Nanobody variants against a Flavobacteriaceae glutaredoxin domain-containing protein

The target was a glutaredoxin domain-containing protein from Flavobacteriaceae, with this sequence: MKKSTAIILFLMLCLGQQLSAQQNQSKTTPVSEKKVMIVYGSDECHHCTDTKKYLKENNIEFVFYDIDKNQEALKEMLFKLKNANISLNNLSIPVIDKQGVIFTNDIPFEAFLKKLN

The binder was a nanobody (VHH), which started as: EVQLVESGGGLVQPGGSLRLSCAASGFTISDNAMSWVRQAPGKGLEWIGKIGTGGSTLYNPSLQSLVTISRDNSKNTLYLQMNSLRAEDTATYYCARNSSFSPSSSGYWGQGTTVTVSS

The two are predicted to dock like this:
């Protein structure tokens, strides 16, 4: 009886502390100074898949959003482009958020990949 | 086998309205995200908006007050309603499967239909 109650209370307290610590680490790591690179693209876009391959092969951490499948990610990408004063005219995916610096696939692709380093 | 055919373009006066159609064959439009894109003379491709498989729409913020995307699944047809047209809306209008922003995106495009907004 007492052992079972103590184990349950310990697990509940540990889970609460673990969740809070994990949330704090997550919020402090990607938002403030060490944002993970975000790639907005499509799985049907060859340059987008080549970009993911390049990032994986170079051990660069990133999050990929498929804007054809994820309307919220598309909305987020459009908001970031507007704030960066990047026109939607002749826009070419993938779109990159590299620690708050927004750029697009608007140069020769090999040069574009070099900007990811 | 996949084909997209745009129609309904023409000459319209400033302030006018026009509805463009995109007839799809070789696939079911309700199973795909569908987009409208345009190219004005001397400009690059401009994304107008997208309708997702669930029927939700998202628009280029610069155009969202002027355009409405819809579809008729029984006719396998996508529509673009345009209102309060301006001379700067003169362009060739294309429908596309997926959210194609440029030729580097994989997807199918129609031949386009031309809209001229002029007095």
């Amino acid at each position: 009886m007492k052992k079972s109650t103590a184990i349950i209370l310990f697990l509940m307290l540990c889970l609460g502390q673990q969740l809070s610590a994990q949330q704090n680490q997550s919020k402090t790591t990607p938002v403030s100074e060490k944002k993970v690179m975000i790639v907005y693209g499509s799985d049907e876009c060859h340059h987008c898949t080549d970009t993911k391959k390049y990032l994986k092969e170079n051990n660069i951490e990133f999050v990929f959003y498929d804007i054809d499948k994820n309307q919220e990610a598309l909305k987020e990408m459009l908001f970031k482009l507007k704030n960066a004063n990047i026109s939607l005219n002749n826009l070419s995916i993938p779109v990159i958020d590299k620690q708050g610096v927004i750029f697009t696939n608007d140069i020769p692709f090999e040069a574009f990949l070099k900007k990811l380093n | 086998e996949v084909q997209l055919v745009e129609s309904g373009g023409g000459l319209v006066q400033p302030g006018g309205s026009l509805r463009l159609s995109c007839a799809a064959s070789g696939f079911t439009i309700s199973d795909n995200a569908m987009s409208w894109v345009r190219q004005a003379p001397g400009k690059g491709l401009e994304w107008i908006g997208k309708i997702g498989t669930g029927g939700s729409t998202l628009y280029n913020p610069s155009l969202q007050s002027l355009v409405t995307i819809s579809r008729d699944n029984s006719k396998n047809t996508l529509y673009l309603q345009m209102n309060s047209l301006r001379a700067e809306d003169t362009a060739t209008y294309y429908c596309a499967r997926n959210s194609s922003f440029s030729p580097s995106s994989s997807g199918y495009w129609g031949q386009g239909t031309t809209v001229t907004v002029s007095s």

Residues are numbered sequentially along each chain, without an antibody scheme. The target site combined a hydrophobic patch, formed by helical L74, M77 and L78 and loop residues I67, L88, L91 and I93, with polar groups including E44, D68, Q71 and N90. Every structure and binding outcome here came from computation, and none from experiment.

In the starting binder, framework residues L45, W47 and N60 met the region around target L78, L88 and N90. In CDR2, K50 and S56 made hydrogen bonds and L58 lay against the helix. In CDR3, N98 and S99 bonded to target E44 and D68, and F101 sat on the hydrophobic patch. Each design was made from and compared with the best so far, called the parent.

Design 1, L58H+N98R+F101Q, was expected to hurt binding greatly. In the parent, binder L58 rested on target L74, K75 and L78, and F101 on I67, L74, M77, L91 and I93. The variant could not be placed reliably. Putting polar side chains against this greasy surface was a plausible cause, though the arginine may have contributed.

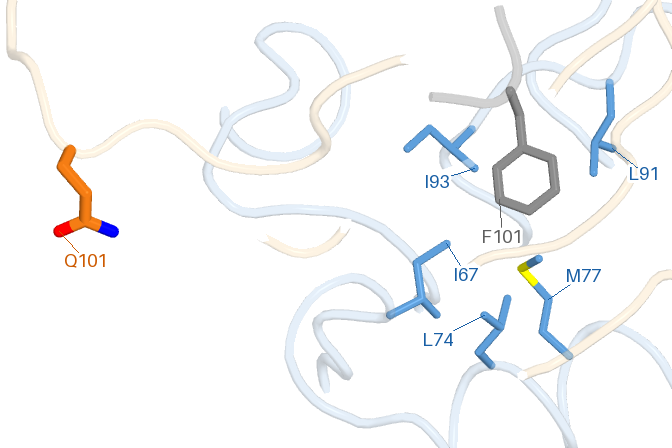
F101Q laid onto the parent's pose, with the old side chain gray, the new one orange, and target I67, L74, M77, L91 and I93 blue. Each close-up shows one of several predicted models, with close polar atoms joined by dashes; the discussion ignores those that don't recur across predictions.

With design 2, S104I+S106M, computed binding went down sharply. These CDR3 serines had only grazed the target, S104 near C45, H46 and H47, and S106 near E44. No dependable pose emerged, so the contacts left the loss unexplained; larger side chains may have crowded the loop.

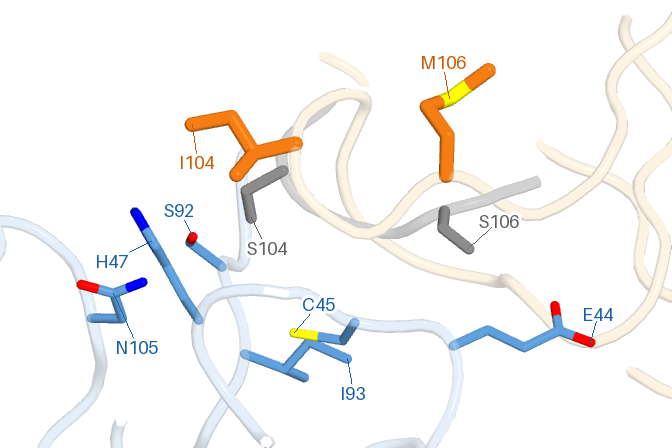
S104I+S106M beside target E44, C45, H47, S92, I93 and N105.

Design 3, S56H+N98G+F101Y, was less likely to bind, by the model. It replaced the binder side chains that bonded to target Q71 and E44, and added a hydroxyl to the ring on the hydrophobic patch. Burying an unpaired hydroxyl is costly, but with the pose uncertain, this was only one possible cause.

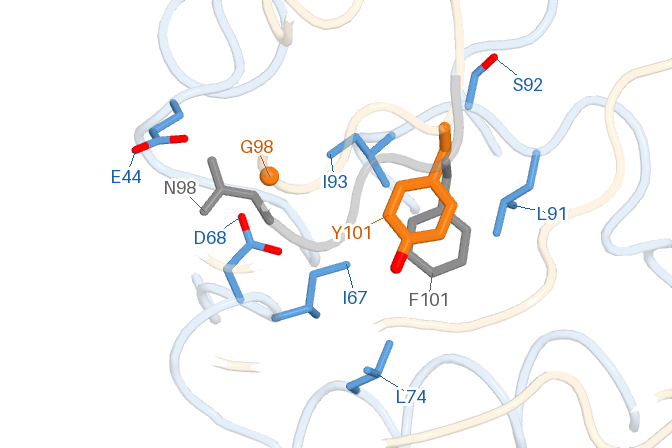
F101Y+N98G with target residues including E44, I67, D68, L74 and I93.

Design 4, T57A+N98G, was expected to enhance affinity and became the parent. Binder position 57 brushed target Q71 both before and after. G98 gave up the hydrogen bond to target E44 and only skimmed D68, while binder S56 lost its side-chain bond to Q71. These losses did not explain the gain, though glycine may have let CDR3 settle more comfortably.

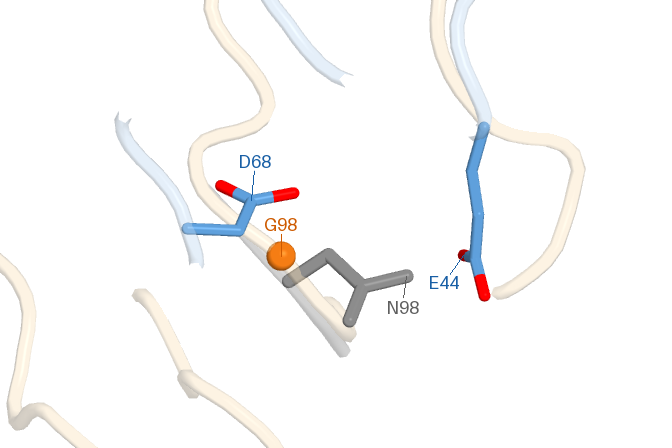
N98G near target E44 and D68.

Computed binding fell in design 5, K50R+G52T+A57T. Like the lysine, binder R50 bonded to the backbone of target I67 and leaned on L74. T52 pressed against target Q71, which glycine had hardly reached, while binder S56 lost its backbone bond to Q71 and L58 shifted from Q71 to L78. The added bulk may have disturbed the fit of CDR2 around that glutamine.

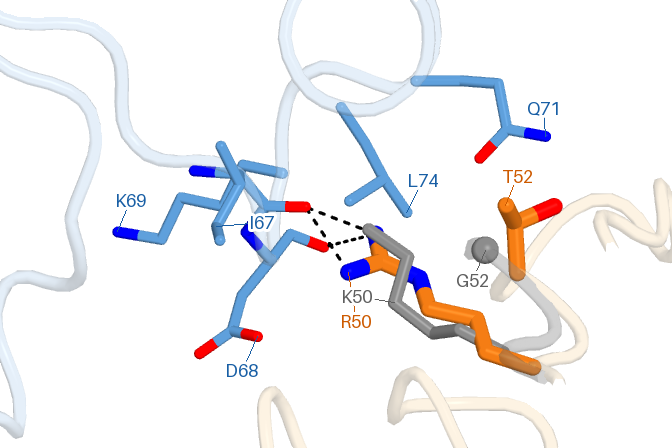
K50R+G52T with target I67, D68, K69, Q71 and L74.

For design 6, A33G+G98N+S102R, computed binding went up greatly, and all three mutations were carried forward. Binder S102 had scarcely met target L91, whereas R102 formed backbone-to-backbone hydrogen bonds with L91 and I93. Since these used the main chain, any benefit from arginine may have come through loop shape. In CDR1, G33 let go of target D68, and the restored N98 rested against it. Binder K50 also gained bonds to D68 and Q71, and L58 regained L78. No mutation could be credited alone.

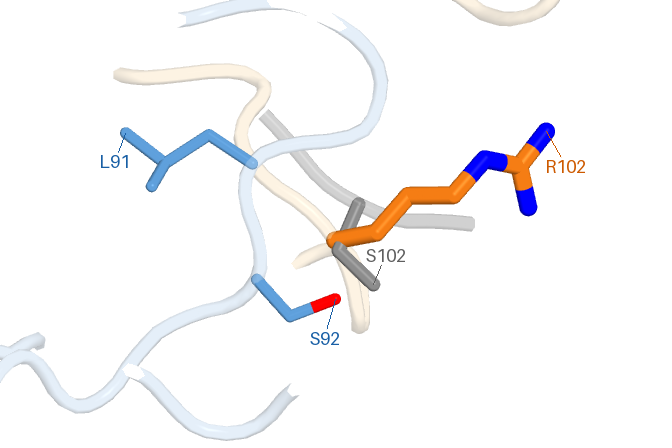
S102R next to target L91 and S92.

Design 7, G52S+S99N+F101T, was expected to reduce affinity severely. Binder S99 had held target D68 through both backbone and hydroxyl, a geometry that the longer asparagine might not reproduce. Threonine was also probably too small to cover the patch under F101. The model found no convincing pose in which to check either idea.

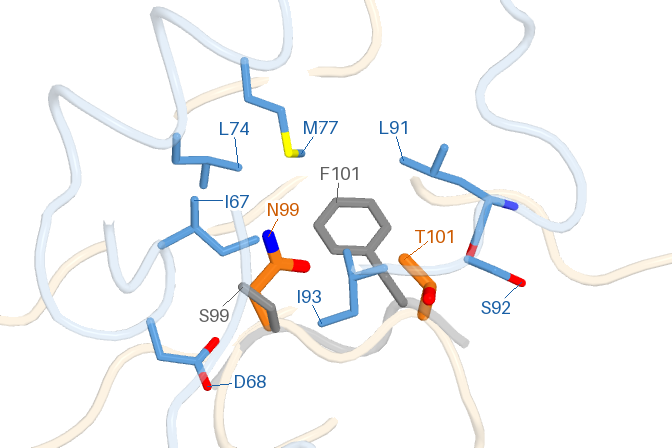
F101T+S99N laid onto the parent's pose, with target residues including I67, D68, L74, M77 and I93.

The model rated design 8, S99R+P103M, far less likely to bind. Binder R99 traded the hydrogen bonds to target D68 for a salt bridge with E44, and M103 lost the proline's contact with C45 and H47. Binder K50 also released Q71, and N98 came off D68. The new charge pair apparently could not repay the loss of the close fit around it.

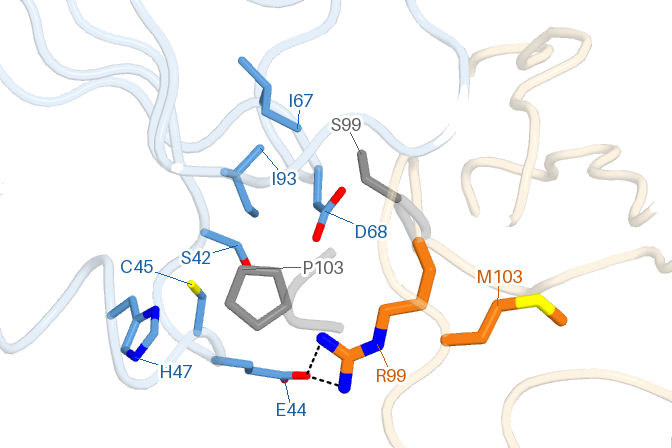
S99R+P103M with target residues including E44, C45, H47 and D68.

Design 9, S99M+F101V, brought a large drop in computed binding. Methionine had no hydroxyl to offer target D68, and valine, although hydrophobic, had much less surface than phenylalanine to lay on the patch. Either could have mattered, as the variant's placement was unresolved.

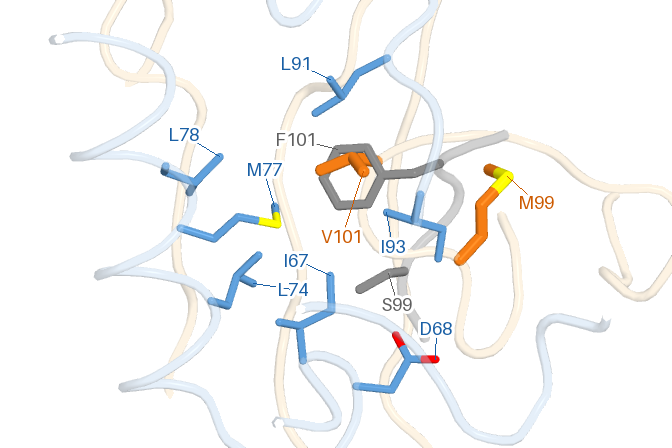
F101V+S99M with target I67, D68, L74, M77, L78, L91 and I93.

Design 10, N98G+S100A, was expected to help and took over as the parent. Binder G98 eased away from target D68, and position 100 had no lasting contact as either residue. The gains appeared nearby: binder K50 settled against D68, and S99 both touched target I67 and bonded to its backbone. The mutations probably acted indirectly, by adjusting how CDR3 sat.

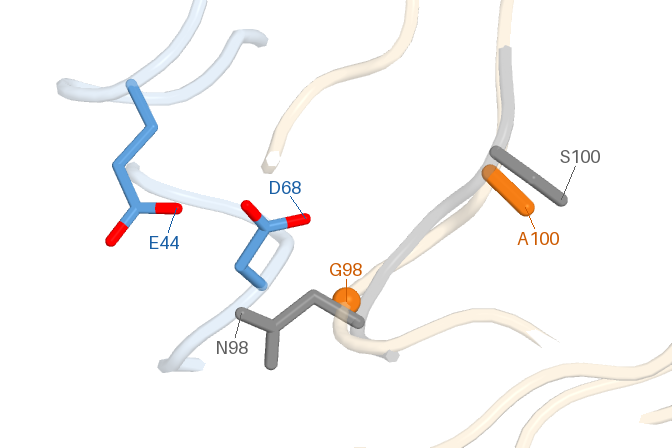
N98G+S100A near target E44 and D68.

Design 11, L58F+F101N+P103E, was expected to reduce affinity greatly. It enlarged the binder residue on the helix, made position 101 small and polar, and replaced the rigid proline on target C45 and H47 with a flexible, charged residue. No trustworthy pose resulted, and lost nonpolar packing was one likely reason.

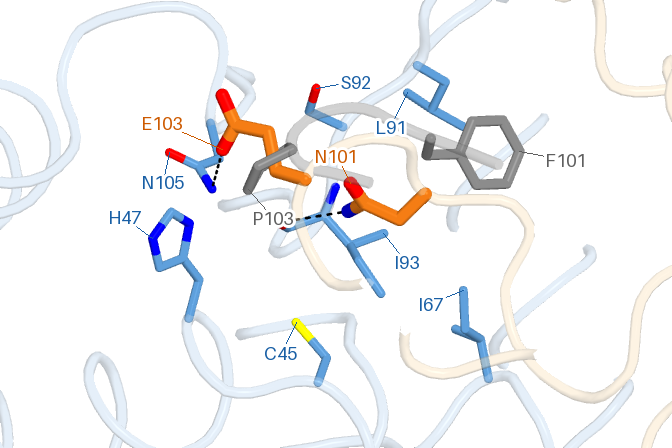
F101N+P103E with target residues including C45, H47, I67, L91 and I93.

Design 12, A57S+S105Y, left computed binding about level, so the parent stayed. Binder position 57 still only grazed target Q71. Y105 lay against target E44, which the serine had just brushed, but this extra contact with a charged side chain brought no evident benefit.

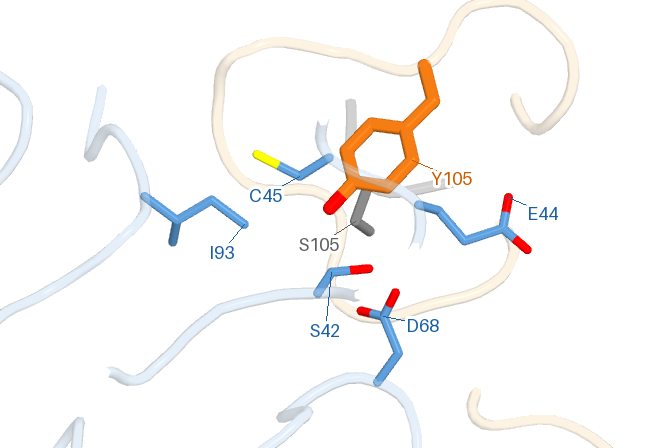
S105Y, with the parent laid onto the new pose, near target S42, E44, C45, D68 and I93.

In design 13, K50L+L58G+S106N, computed binding fell steeply. Binder L50 still touched target L74 but lost the lysine's hydrogen bonds to I67, D68 and Q71. G58 had no side chain to lay along the helix, and N106 made no persistent contact. Binder S99 also lost I67 and its side-chain bond to D68, suggesting that the CDR2 and CDR3 contacts supported each other.

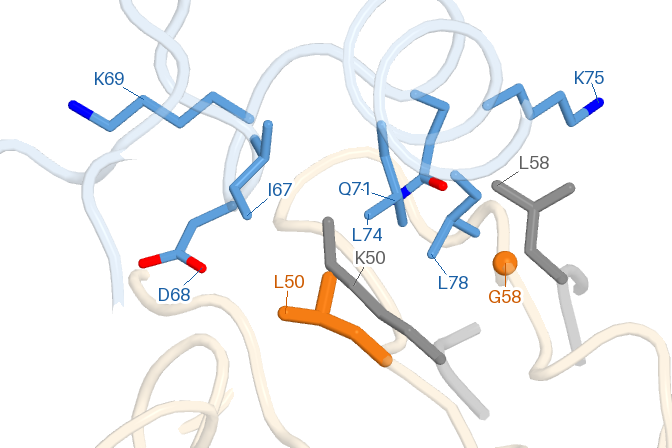
K50L+L58G with target I67, D68, K69, Q71, L74, K75 and L78.

Design 14, S99G+S106G, was expected to hurt. Binder G99 kept the backbone bond to target D68 but lost the hydroxyl bond and the contacts with I67, while position 106 stayed marginal. Salt bridges formed from binder K50 to D68 and R97 to E44, yet K50 lost hydrogen bonds and F101 slipped off target L74. Again, charge pairs seemed a poor substitute for the serine's network.

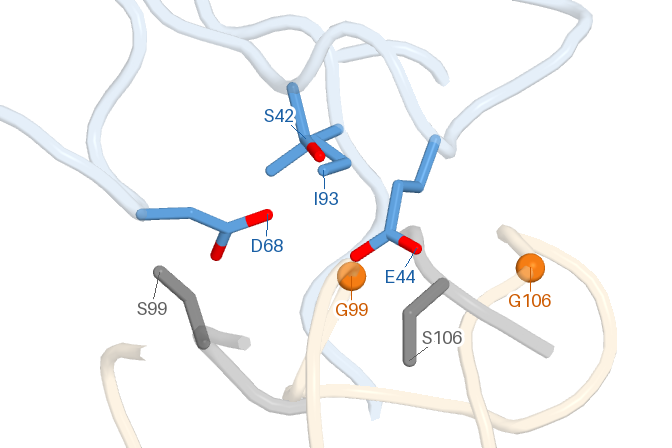
S99G+S106G, with the parent laid onto the new pose, near target S42, E44, D68 and I93.

By the model, design 15, G33Y+R102S, was much less likely to bind. Binder Y33 gained contact with target D68 and K69, including a bond to the K69 backbone. S102 lay on C45 and I93 but lacked the arginine's main-chain bonds, although binder F101 picked one up with I93. Binder K50 lost its bonds to Q71, and S99 its bond to I67. The new contacts may have come at the expense of better ones.

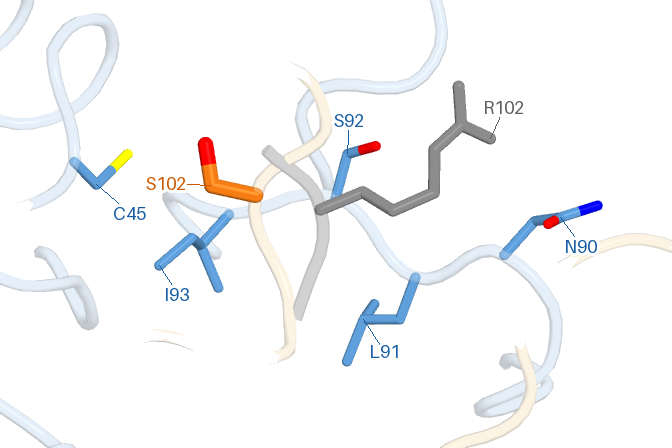
R102S beside target C45, N90, L91, S92 and I93.

Design 16, G33N+G98S+F101P, was expected to hurt badly. It added side chains at two binder glycines close to target D68 and took the aromatic ring off the hydrophobic patch. Proline could also have bent CDR3, but the pose was too uncertain to tell.

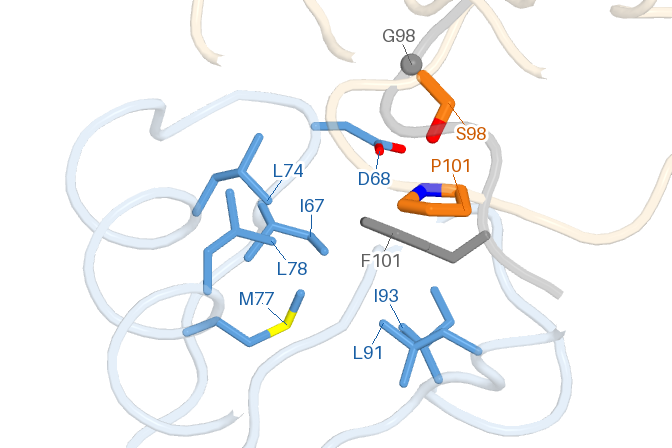
F101P+G98S laid onto the parent's pose, with target residues including I67, D68, L74, M77 and I93.

Computed binding went far down with design 17, F101W+R102N. Binder W101 reached the same target residues as phenylalanine, but N102 lost N90 and the backbone bonds to L91 and I93, and binder P103 came off H47. The larger ring may have displaced its neighbours, or asparagine may have failed to hold the loop's shape.

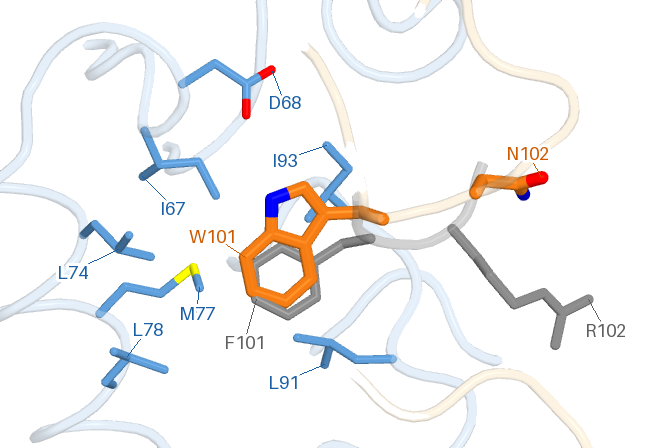
F101W+R102N with target I67, D68, L74, M77, L78, L91 and I93.

The best overall was design 10, with computed binding far above the start. It carried A33G+T57A+N98G+S100A+S102R, giving this sequence: EVQLVESGGGLVQPGGSLRLSCAASGFTISDNGMSWVRQAPGKGLEWIGKIGTGGSALYNPSLQSLVTISRDNSKNTLYLQMNSLRAEDTATYYCARGSAFRPSSSGYWGQGTTVTVSS

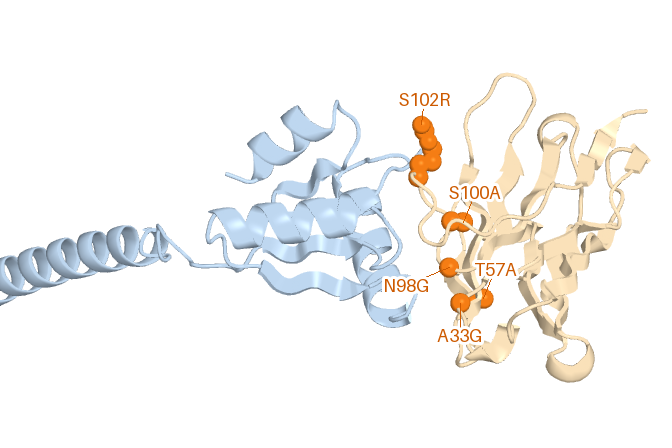
The whole final complex, with the target pale blue, the binder pale orange, and side chains that differ from the start as orange spheres.

For this target, the predictions favored a hydrophobic anchor flanked by closely fitted hydrogen bonds. Binder F101 covered target I67, L74, M77, L91 and I93, with L58 and framework W47 extending the nonpolar contact toward L78 and L88. Every design that replaced F101 or L58 fared worse, although each also carried other mutations. Around target I67, D68 and Q71, the model preferred a long hydrogen-bond donor, lysine, at binder position 50 and a small hydroxyl, serine, at 99. It also favored R102, with its backbone paired to target L91 and I93, followed by P103 against C45 and H47.

Small residues at binder positions 33, 52, 98 and 100 accompanied the best predicted fit, though asparagine at 98 was also compatible with a large gain. The predictions argued against polar or shrunken replacements on the hydrophobic patch, against added bulk at 104 and 106 together, and against gaining salt bridges or peripheral contacts at the cost of the hydrogen bonds made by K50, S99 and R102.